The target is a chemotaxis response regulator from Bdellovibrio, or possibly one domain of it. The site combines a hydrophobic patch on a helix with neighboring loops that carry acidic side chains.

Target sequence: MKIRFAVIDDAAFLRELIKNLVTSEGGLCVGEAANGDEAVALVSATLPDLVFLDMVMPLRNGIETAKILKELHPEIKIIGCSTIDQEALVQKAFEAGFDAYLPKPFSKEQLLKEITKVLPHLGESTHGRT

The binder is an antibody Fv, its heavy chain (HC) and light chain (LC) each numbered sequentially.

Starting design: VH: QVQLQESGPGLVKPSETLSLTCTVSGFIHPGAFNHWVRQAPGKGLEWLGVIFDEGLAWYNTPFTSRLTISVDTSKNQFSLKLSSVTAADTAVYYCARNDSSGKVHWGQGTLVTVSS VL: EIVLTQSPDFQSVTPKEKVTITCRASQSVSRYLHWYQQKPDQSPKLLIKHASTLVSGIPSRFSGSGSGTDFTLTINSLEAEDAATYYCQQEYAAPFTFGQGTKLEIK

Predicted starting complex, target first:
């Protein structure tokens, strides 16, 4: 079963990077957004299993966006993305409902570890049963 | 400490392929972005492209038809091939690596002259 | 392609003065704007990343500000060793681009 995911980041390059890395591992990108307002609409329309969400964005920041997403769709997993220099922001992110954190820049291995942490059973051979 | 060194021919004939290698040494952090940047004599910096250590690459638009960037992590090297060169490709070529340490490391640069 | 336009193209300055260099992007690059210093016959050296984060080992007289389309590099008491060419660079979207450069000379 493919992991259905969305990428929410104001940097076009970082959205492209994450999309390519997760898709190469069998994930299905169901949408992208560049800000928190677009993110809420996108996630409500597509209902992904996993959201990659930048913590710093224009209009509505990632912490505010995560609170709204978790209120509307508590089952959706959220991996936050930020630079290494924002440790205090990481604590606020977990309080807001982020399930994991991925510092920028990151390796593919780091990305996959965080995905497995928040979705430990989605990639198991359960789809090989009836 | 990470160090980068460009190597390759300093003189290339018009219409031929310019080929450069960047060798990365020292304590190497995986999962990095490996860039090529050039600077024509007396001119500004021009970004050519980047390759992620796992092989995904992006190129500057004017170069998409003649530029290939590749990486060989087993040798700690990444490379540039620029085909069909002209005198306009004469420049100092720099390699640079942005890794998970949060630092950007640059090579010393190598001058490549395109001349018959 | 995102065009970065620096101002001024060159400036002759007296030591100890405050120097301001601007970079304007043709579209928003958010905070993904970096500043480099390049001395003659040397590789570029990263000074400021993500608009305002001072790189470790860079003197505190250097600072950066801005977001979106308008960015500023400030040198708050120019030293003679600061004579160089300065470039802004965006990494918001590929292709990454540099500004045309600002050359600072010492009077």
């Amino acid at each position: 079963m493919k992991i259905r995911f969305a990428v929410i980041d104001d940097a076009a390059f970082l959205r492209e990077l994450i999309k390519n890395l997760v898709t190469s591992e069998g994930g299905l990108c169901v949408g992208e957004a560049a800000n928190g307002d677009e993110a809420v609409a996108l996630v409500s329309a597509t209902l992904p299993d996993l959201v990659f969400l930048d913590m710093v964005m224009p209009l509505r920041n990632g912490i505010e966006t995560a609170k709204i997403l978790k209120e509307l769709h508590p089952e959706i997993k959220i991996i936050g993305c930020s630079t290494i220099d924002q440790e205090a922001l990481v604590q606020k992110a977990f309080e807001a409902g982020f399930d994991a954190y991925l510092p920028k820049p990151f390796s593919k291995e780091q990305l996959l570890k965080e995905i497995t942490k928040v979705l430990p059973h989605l990639g198991e051979s359960t789809h090989g049963r009836t | 400490q990470v160090q980068l060194q460009e190597s390759g021919p300093g003189l290339v004939k018009p219409s031929e392929t310019l080929s450069l290698t960047c060798t990365v040494s020292g304590f190497i952090h995986p999962g990095a972005f490996n860039h090529w940047v050039r600077q024509a004599p007396g001119k500004g910096l021009e970004w050519l492209g980047v390759i992620f250590d796992e092989g995904l690459a992006w190129y500057n638009t004017p170069f998409t038809s003649r530029l290939t960037i590749s990486v060989d992590t087993s040798k700690n090297q990444f490379s540039l091939k620029l085909s069909s060169v002209t005198a306009a490709d004469t420049a100092v070529y720099y390699c640079a690596r942005n890794d998970s340490s949060g630092k950007v490391h640059w090579g010393q640069g190598t001058l490549v002259t395109v001349s018959s | 392609e995102i065009v970065l336009t620096q101002s001024p193209d060159f400036q002759s300055v007296t030591p100890k003065e405050k120097v301001t260099i601007t970079c304007r992007a043709s579209q928003s690059v958010s905070r993904y704007l970096h500043w480099y210093q390049q001395k003659p016959d040397q590789s570029p050296k990263l000074l400021i990343k993500h608009a305002s984060t001072l790189v470790s080992g860079i003197p505190s007289r250097f600072s950066g500000s801005g977001s979106g389309t308008d960015f500023t590099l400030t040198i708050n008491s120019l030293e003679a060793e600061d004579a160089a060419t300065y470039y802004c660079q965006q990494e918001y979207a590929a292709p990454f681009t540099f500004g045309q450069g600002t050359k600072l000379e010492i009077k």

Every structure and binding outcome here comes from prediction, and none from measurement.

At the start, HC F33, HC W58 and LC F96 surround target F13, with HC F33 also reaching target L17 and P105. LC S30, Y32 and Y92 hydrogen-bond to target D10. Each step changes the working design, the best so far, and is judged against it.

Q: What does HC N98L, in CDR-H3, do?

A: Predicted binding is essentially unchanged. Neither asparagine nor leucine makes steady contact with the target, so the added hydrophobic surface probably has no partner. HC F52 gains a contact with target S107, without evident benefit. The working design keeps asparagine.

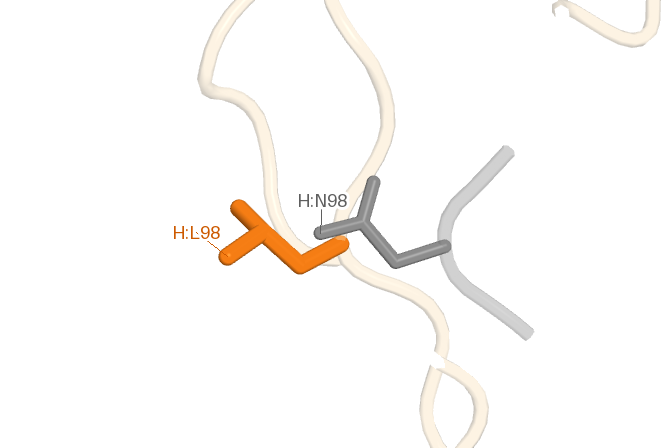
HC N98L has no target residue near enough to draw; in close-ups, the old side chain is gray, the new one orange and target residues blue. Only one of the repeated predictions is pictured each time, with dashes for its possible hydrogen bonds; the text follows the consensus of the predictions, so the two can differ.

Q: How does HC L56H, in CDR-H2, fare?

A: It scores far below the working design and is dropped. Leucine rests against target N20, whereas the histidine variant cannot be placed reliably. A polar ring may suit this helix surface less than an aliphatic side chain does.

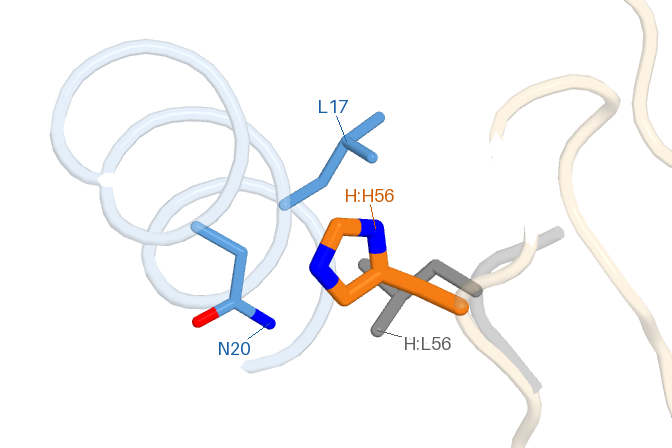
HC L56H with target L17 and N20.

Q: What about HC E54L, in the same loop?

A: Predicted binding is greatly reduced, so glutamate stays. It lies against target K108, where a negative charge complements the lysine. Losing that pairing is a plausible cause, although the leucine variant yields no trustworthy structure to confirm it.

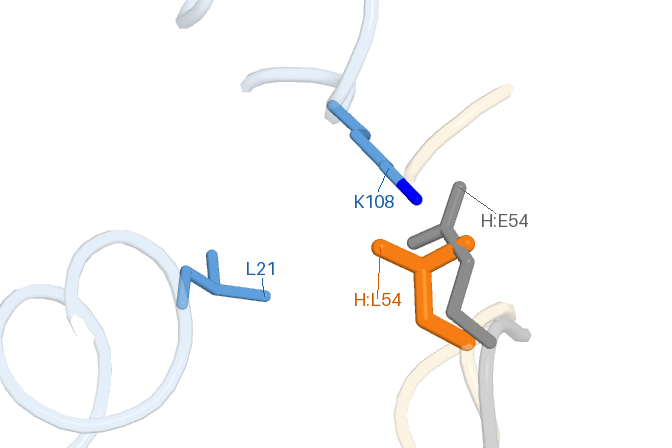
HC E54L with target L21 and K108.

Q: On the light chain, what follows from LC S30G in CDR-L1?

A: The variant is predicted to bind more weakly and is set aside. Serine hydrogen-bonds to target D10. Glycine has no hydroxyl to offer and may also loosen the loop, but its contacts remain uncertain.

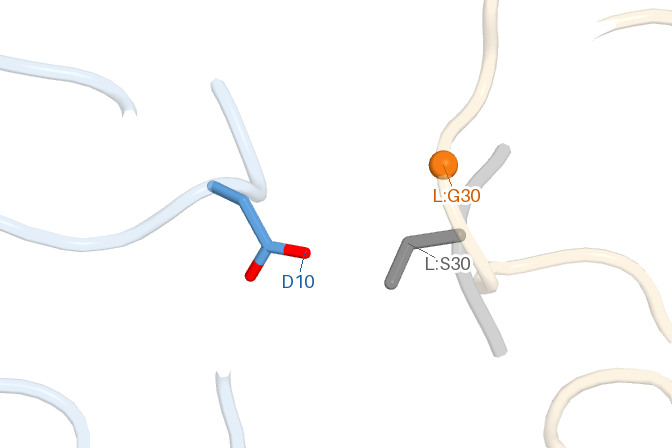
LC S30G with target D10.

Q: And a long, positive side chain there, LC S30R?

A: This too is inferior by the score, and serine remains. Arginine could in principle pair with target D10, yet no dependable binding arrangement emerges. Taken with glycine, this suggests that the position needs a short hydrogen-bond donor more than an opposite charge.

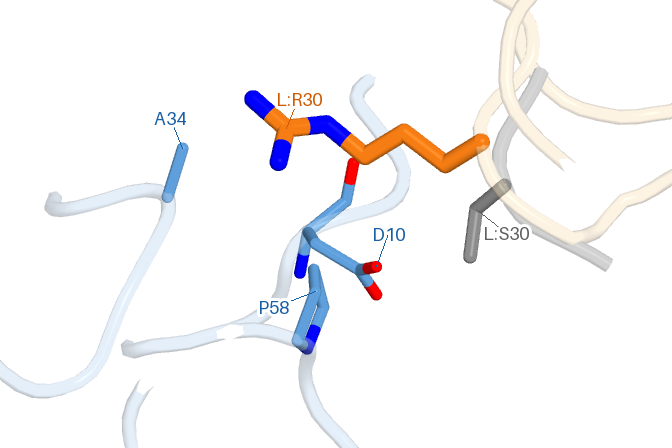
LC S30R with target D10, A34 and P58.

Q: What happens when HC F52T removes a ring from CDR-H2?

A: The change is predicted to be tolerated, but it brings no gain and is not kept. Phenylalanine contacts target L17 and L21, while threonine only grazes L17. Meanwhile, HC E54 gains a hydrogen bond to the target K108 backbone, and HC L56 shifts from target N20 to L21. These adjustments may offset the lost packing.

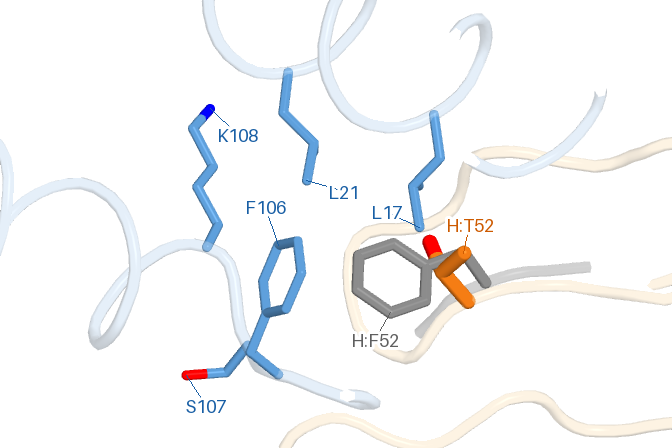
HC F52T with target L17, L21, F106, S107 and K108.

Q: How does HC W58M, also in CDR-H2, compare?

A: It scores below the working design and is discarded. Tryptophan does two jobs, lying against target F13 and E16 and hydrogen-bonding to E16. Methionine is hydrophobic but lacks the flat ring and its NH donor, which may explain why this complex is poorly defined.

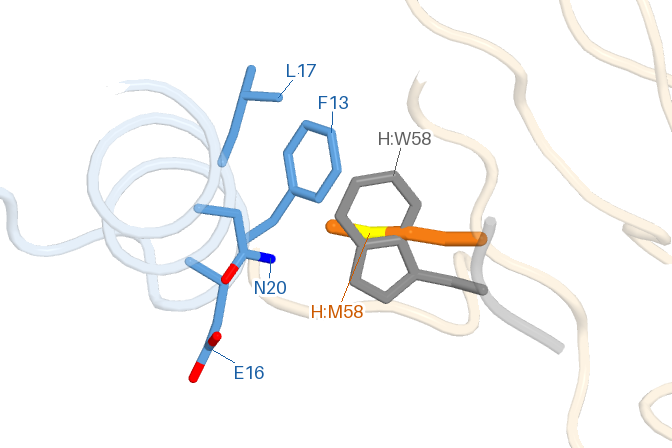
HC W58M with target F13, E16, L17 and N20.

Q: What about a branched side chain, HC W58V?

A: Predicted binding is reduced again, and tryptophan stays. No reliable geometry is available, but valine is presumably too short to span target F13 and E16, and its side chain cannot hydrogen-bond.

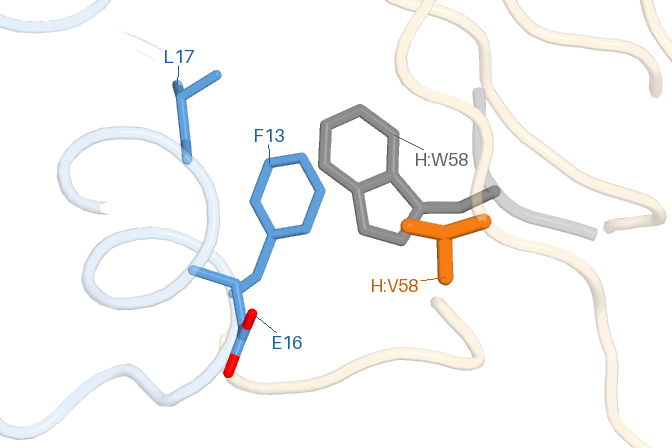
HC W58V with target F13, E16 and L17.

Q: What is the effect of LC H50S, in CDR-L2?

A: The two designs score about level, so histidine is retained. It only brushes target T83, and serine makes no lasting contact. So marginal an interaction apparently contributes little.

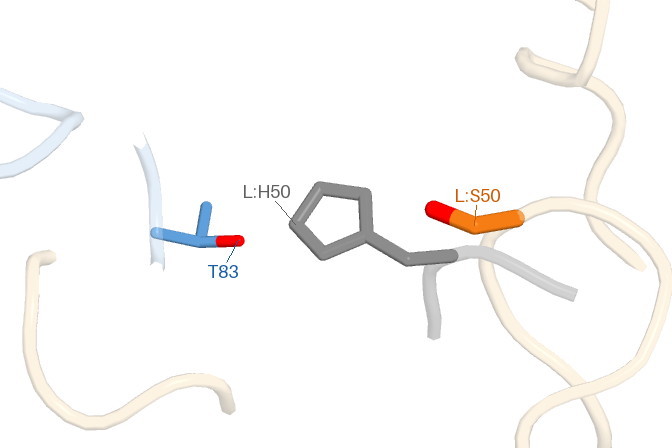
LC H50S with target T83.

Q: What comes of enlarging a CDR-L3 residue with LC A94L?

A: This step is predicted to be severely damaging and is not kept. Alanine lightly touches target F13, and with leucine the binder has no convincing placement. Because aromatic binder residues already surround that phenylalanine, there may be room for little more than a methyl group.

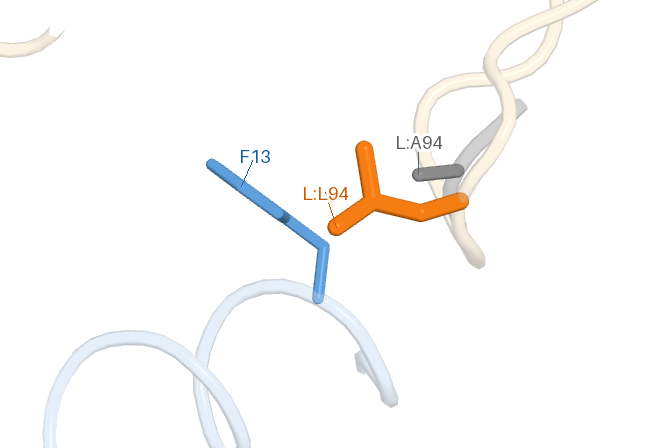
LC A94L with target F13.

Q: Histidine, like tryptophan, has a ring NH, so how does HC W58H do?

A: It is far inferior by the score, and tryptophan stays. The new contacts cannot be read with confidence, but the smaller, more polar ring may be unable to cover target F13 while reaching E16. Alongside methionine and valine, it suggests that the size and shape of the whole indole matter.

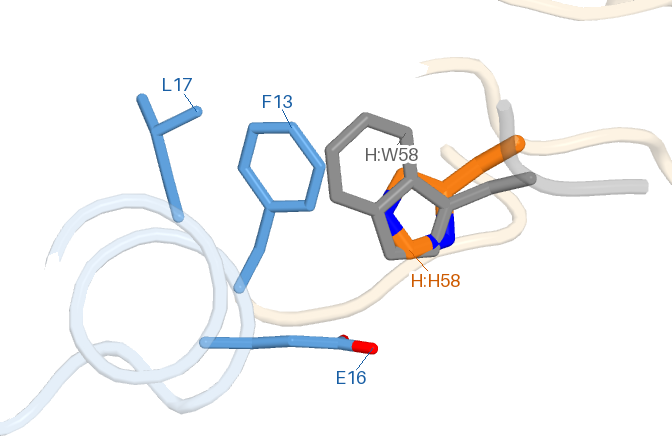
HC W58H with target F13, E16 and L17.

Q: Where does HC F52I leave the design?

A: The variant is predicted to bind more tightly and becomes the working design. Isoleucine touches target L17 and L21 more lightly than phenylalanine does, and HC E54 gains a hydrogen bond to the target K108 backbone. Threonine allows that bond too, without a net gain, so the bond alone is an incomplete explanation. Isoleucine may permit the same adjustment while keeping a nonpolar surface toward both leucines.

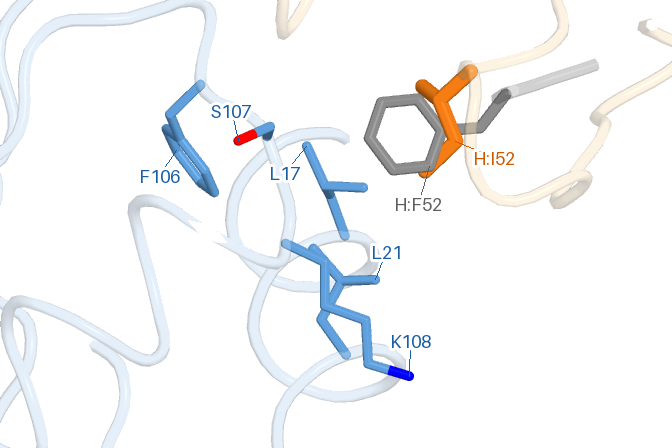
HC F52I with target L17, L21, F106, S107 and K108.

Q: What if HC E54D shortens the nearby acid?

A: Predicted binding is improved, and the change is carried forward. Aspartate still lies against target K108, although the backbone hydrogen bond is gone. HC I52 now sits firmly against target L21, and HC P30 meets target Q110. Unlike leucine, aspartate preserves the charge, and its shorter reach may let neighboring residues settle closer.

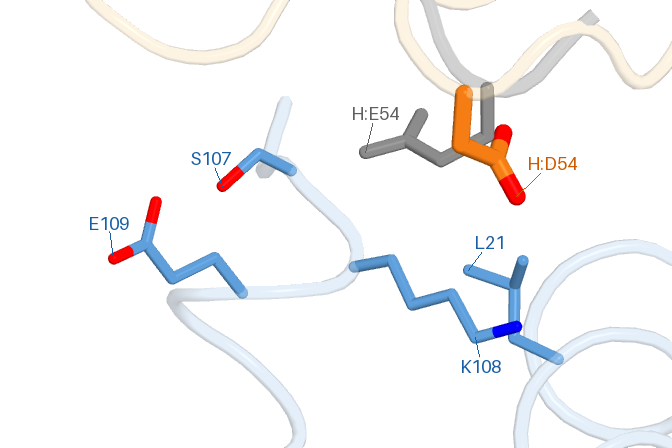
HC E54D with target L21, S107, K108 and E109.

Q: How does an exchange of isomers, HC I52L, turn out?

A: It scores below the working design, which keeps isoleucine. Isoleucine contacts target L17 and L21, but leucine holds only L17, and HC P30 loses target Q110. With size and hydrophobicity nearly equal, the position of the branch probably makes the difference.

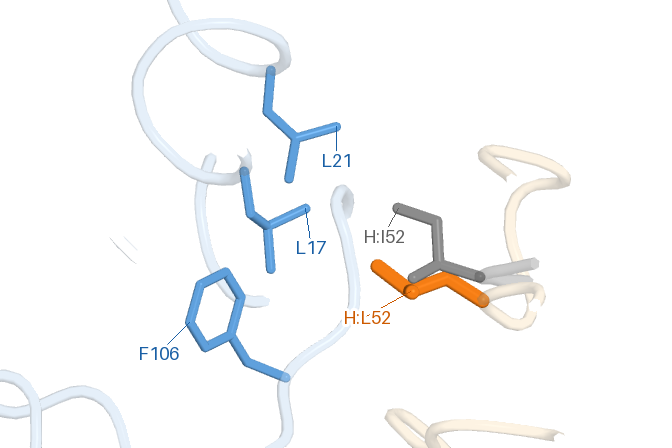
HC I52L with target L17, L21 and F106.

Q: Back in CDR-L1, what does LC Y32H bring?

A: It is predicted to be advantageous and joins the working design. Like tyrosine, histidine hydrogen-bonds to target D10 and lies against D10 and A11, while LC R31 loses its contact with target V56. These contacts do not explain the gain, though a smaller donor might fit the acidic loop more comfortably.

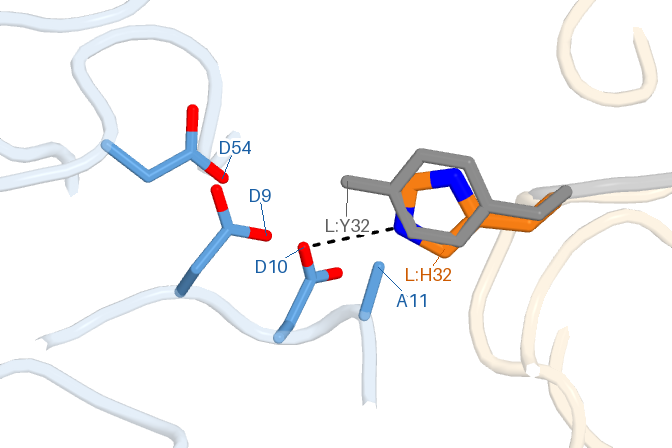
LC Y32H with target residues D9, D10, A11 and D54.

Q: With LC H32 in place, how does HC I52L fare?

A: Once more predicted binding is reduced, and isoleucine stays. Here isoleucine rests on target L21, whereas leucine rests on target L17. In both backgrounds, the poorer result accompanies the loss of L21, which suggests that this contact is worth keeping.

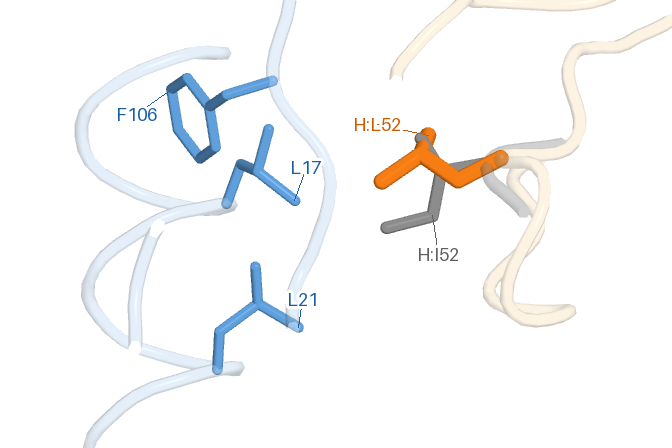
HC I52L, in the design carrying LC H32, with target L17, L21 and F106.

The best design overall combines HC F52I/E54D with LC Y32H. It scores far above the start, and its interface is predicted with confidence.

Final design: VH: QVQLQESGPGLVKPSETLSLTCTVSGFIHPGAFNHWVRQAPGKGLEWLGVIIDDGLAWYNTPFTSRLTISVDTSKNQFSLKLSSVTAADTAVYYCARNDSSGKVHWGQGTLVTVSS VL: EIVLTQSPDFQSVTPKEKVTITCRASQSVSRHLHWYQQKPDQSPKLLIKHASTLVSGIPSRFSGSGSGTDFTLTINSLEAEDAATYYCQQEYAAPFTFGQGTKLEIK

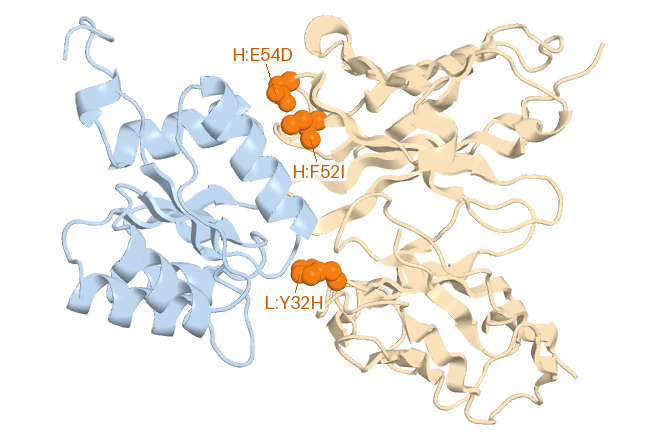
The final complex, with the target pale blue, the binder pale orange and the side chains from HC F52I/E54D and LC Y32H as orange spheres.

What, then, does this target want? Around target F13, the predictions favor a close hydrophobic enclosure, with tryptophan at HC 58, which also hydrogen-bonds to target E16, and a small alanine at LC 94. HC F33 and LC F96 complete the enclosure, LC Y92 pairs its backbone with that of target A12 and F13, and farther off, framework residue LC K49 forms a salt bridge with target D85. No step tests those four binder residues.

At target D10, the predictions favor compact hydrogen-bond donors, serine at LC 30 and histidine at LC 32. In CDR-H2, they favor isoleucine at HC 52 against target L21, a short acid at HC 54 beside target K108, and leucine over histidine at HC 56. The changes tried at HC 98 and LC 50 make little difference.

The predictions argue against shrinking HC W58, enlarging LC A94, putting leucine at HC 52 or HC 54, and trading LC S30 for glycine or arginine.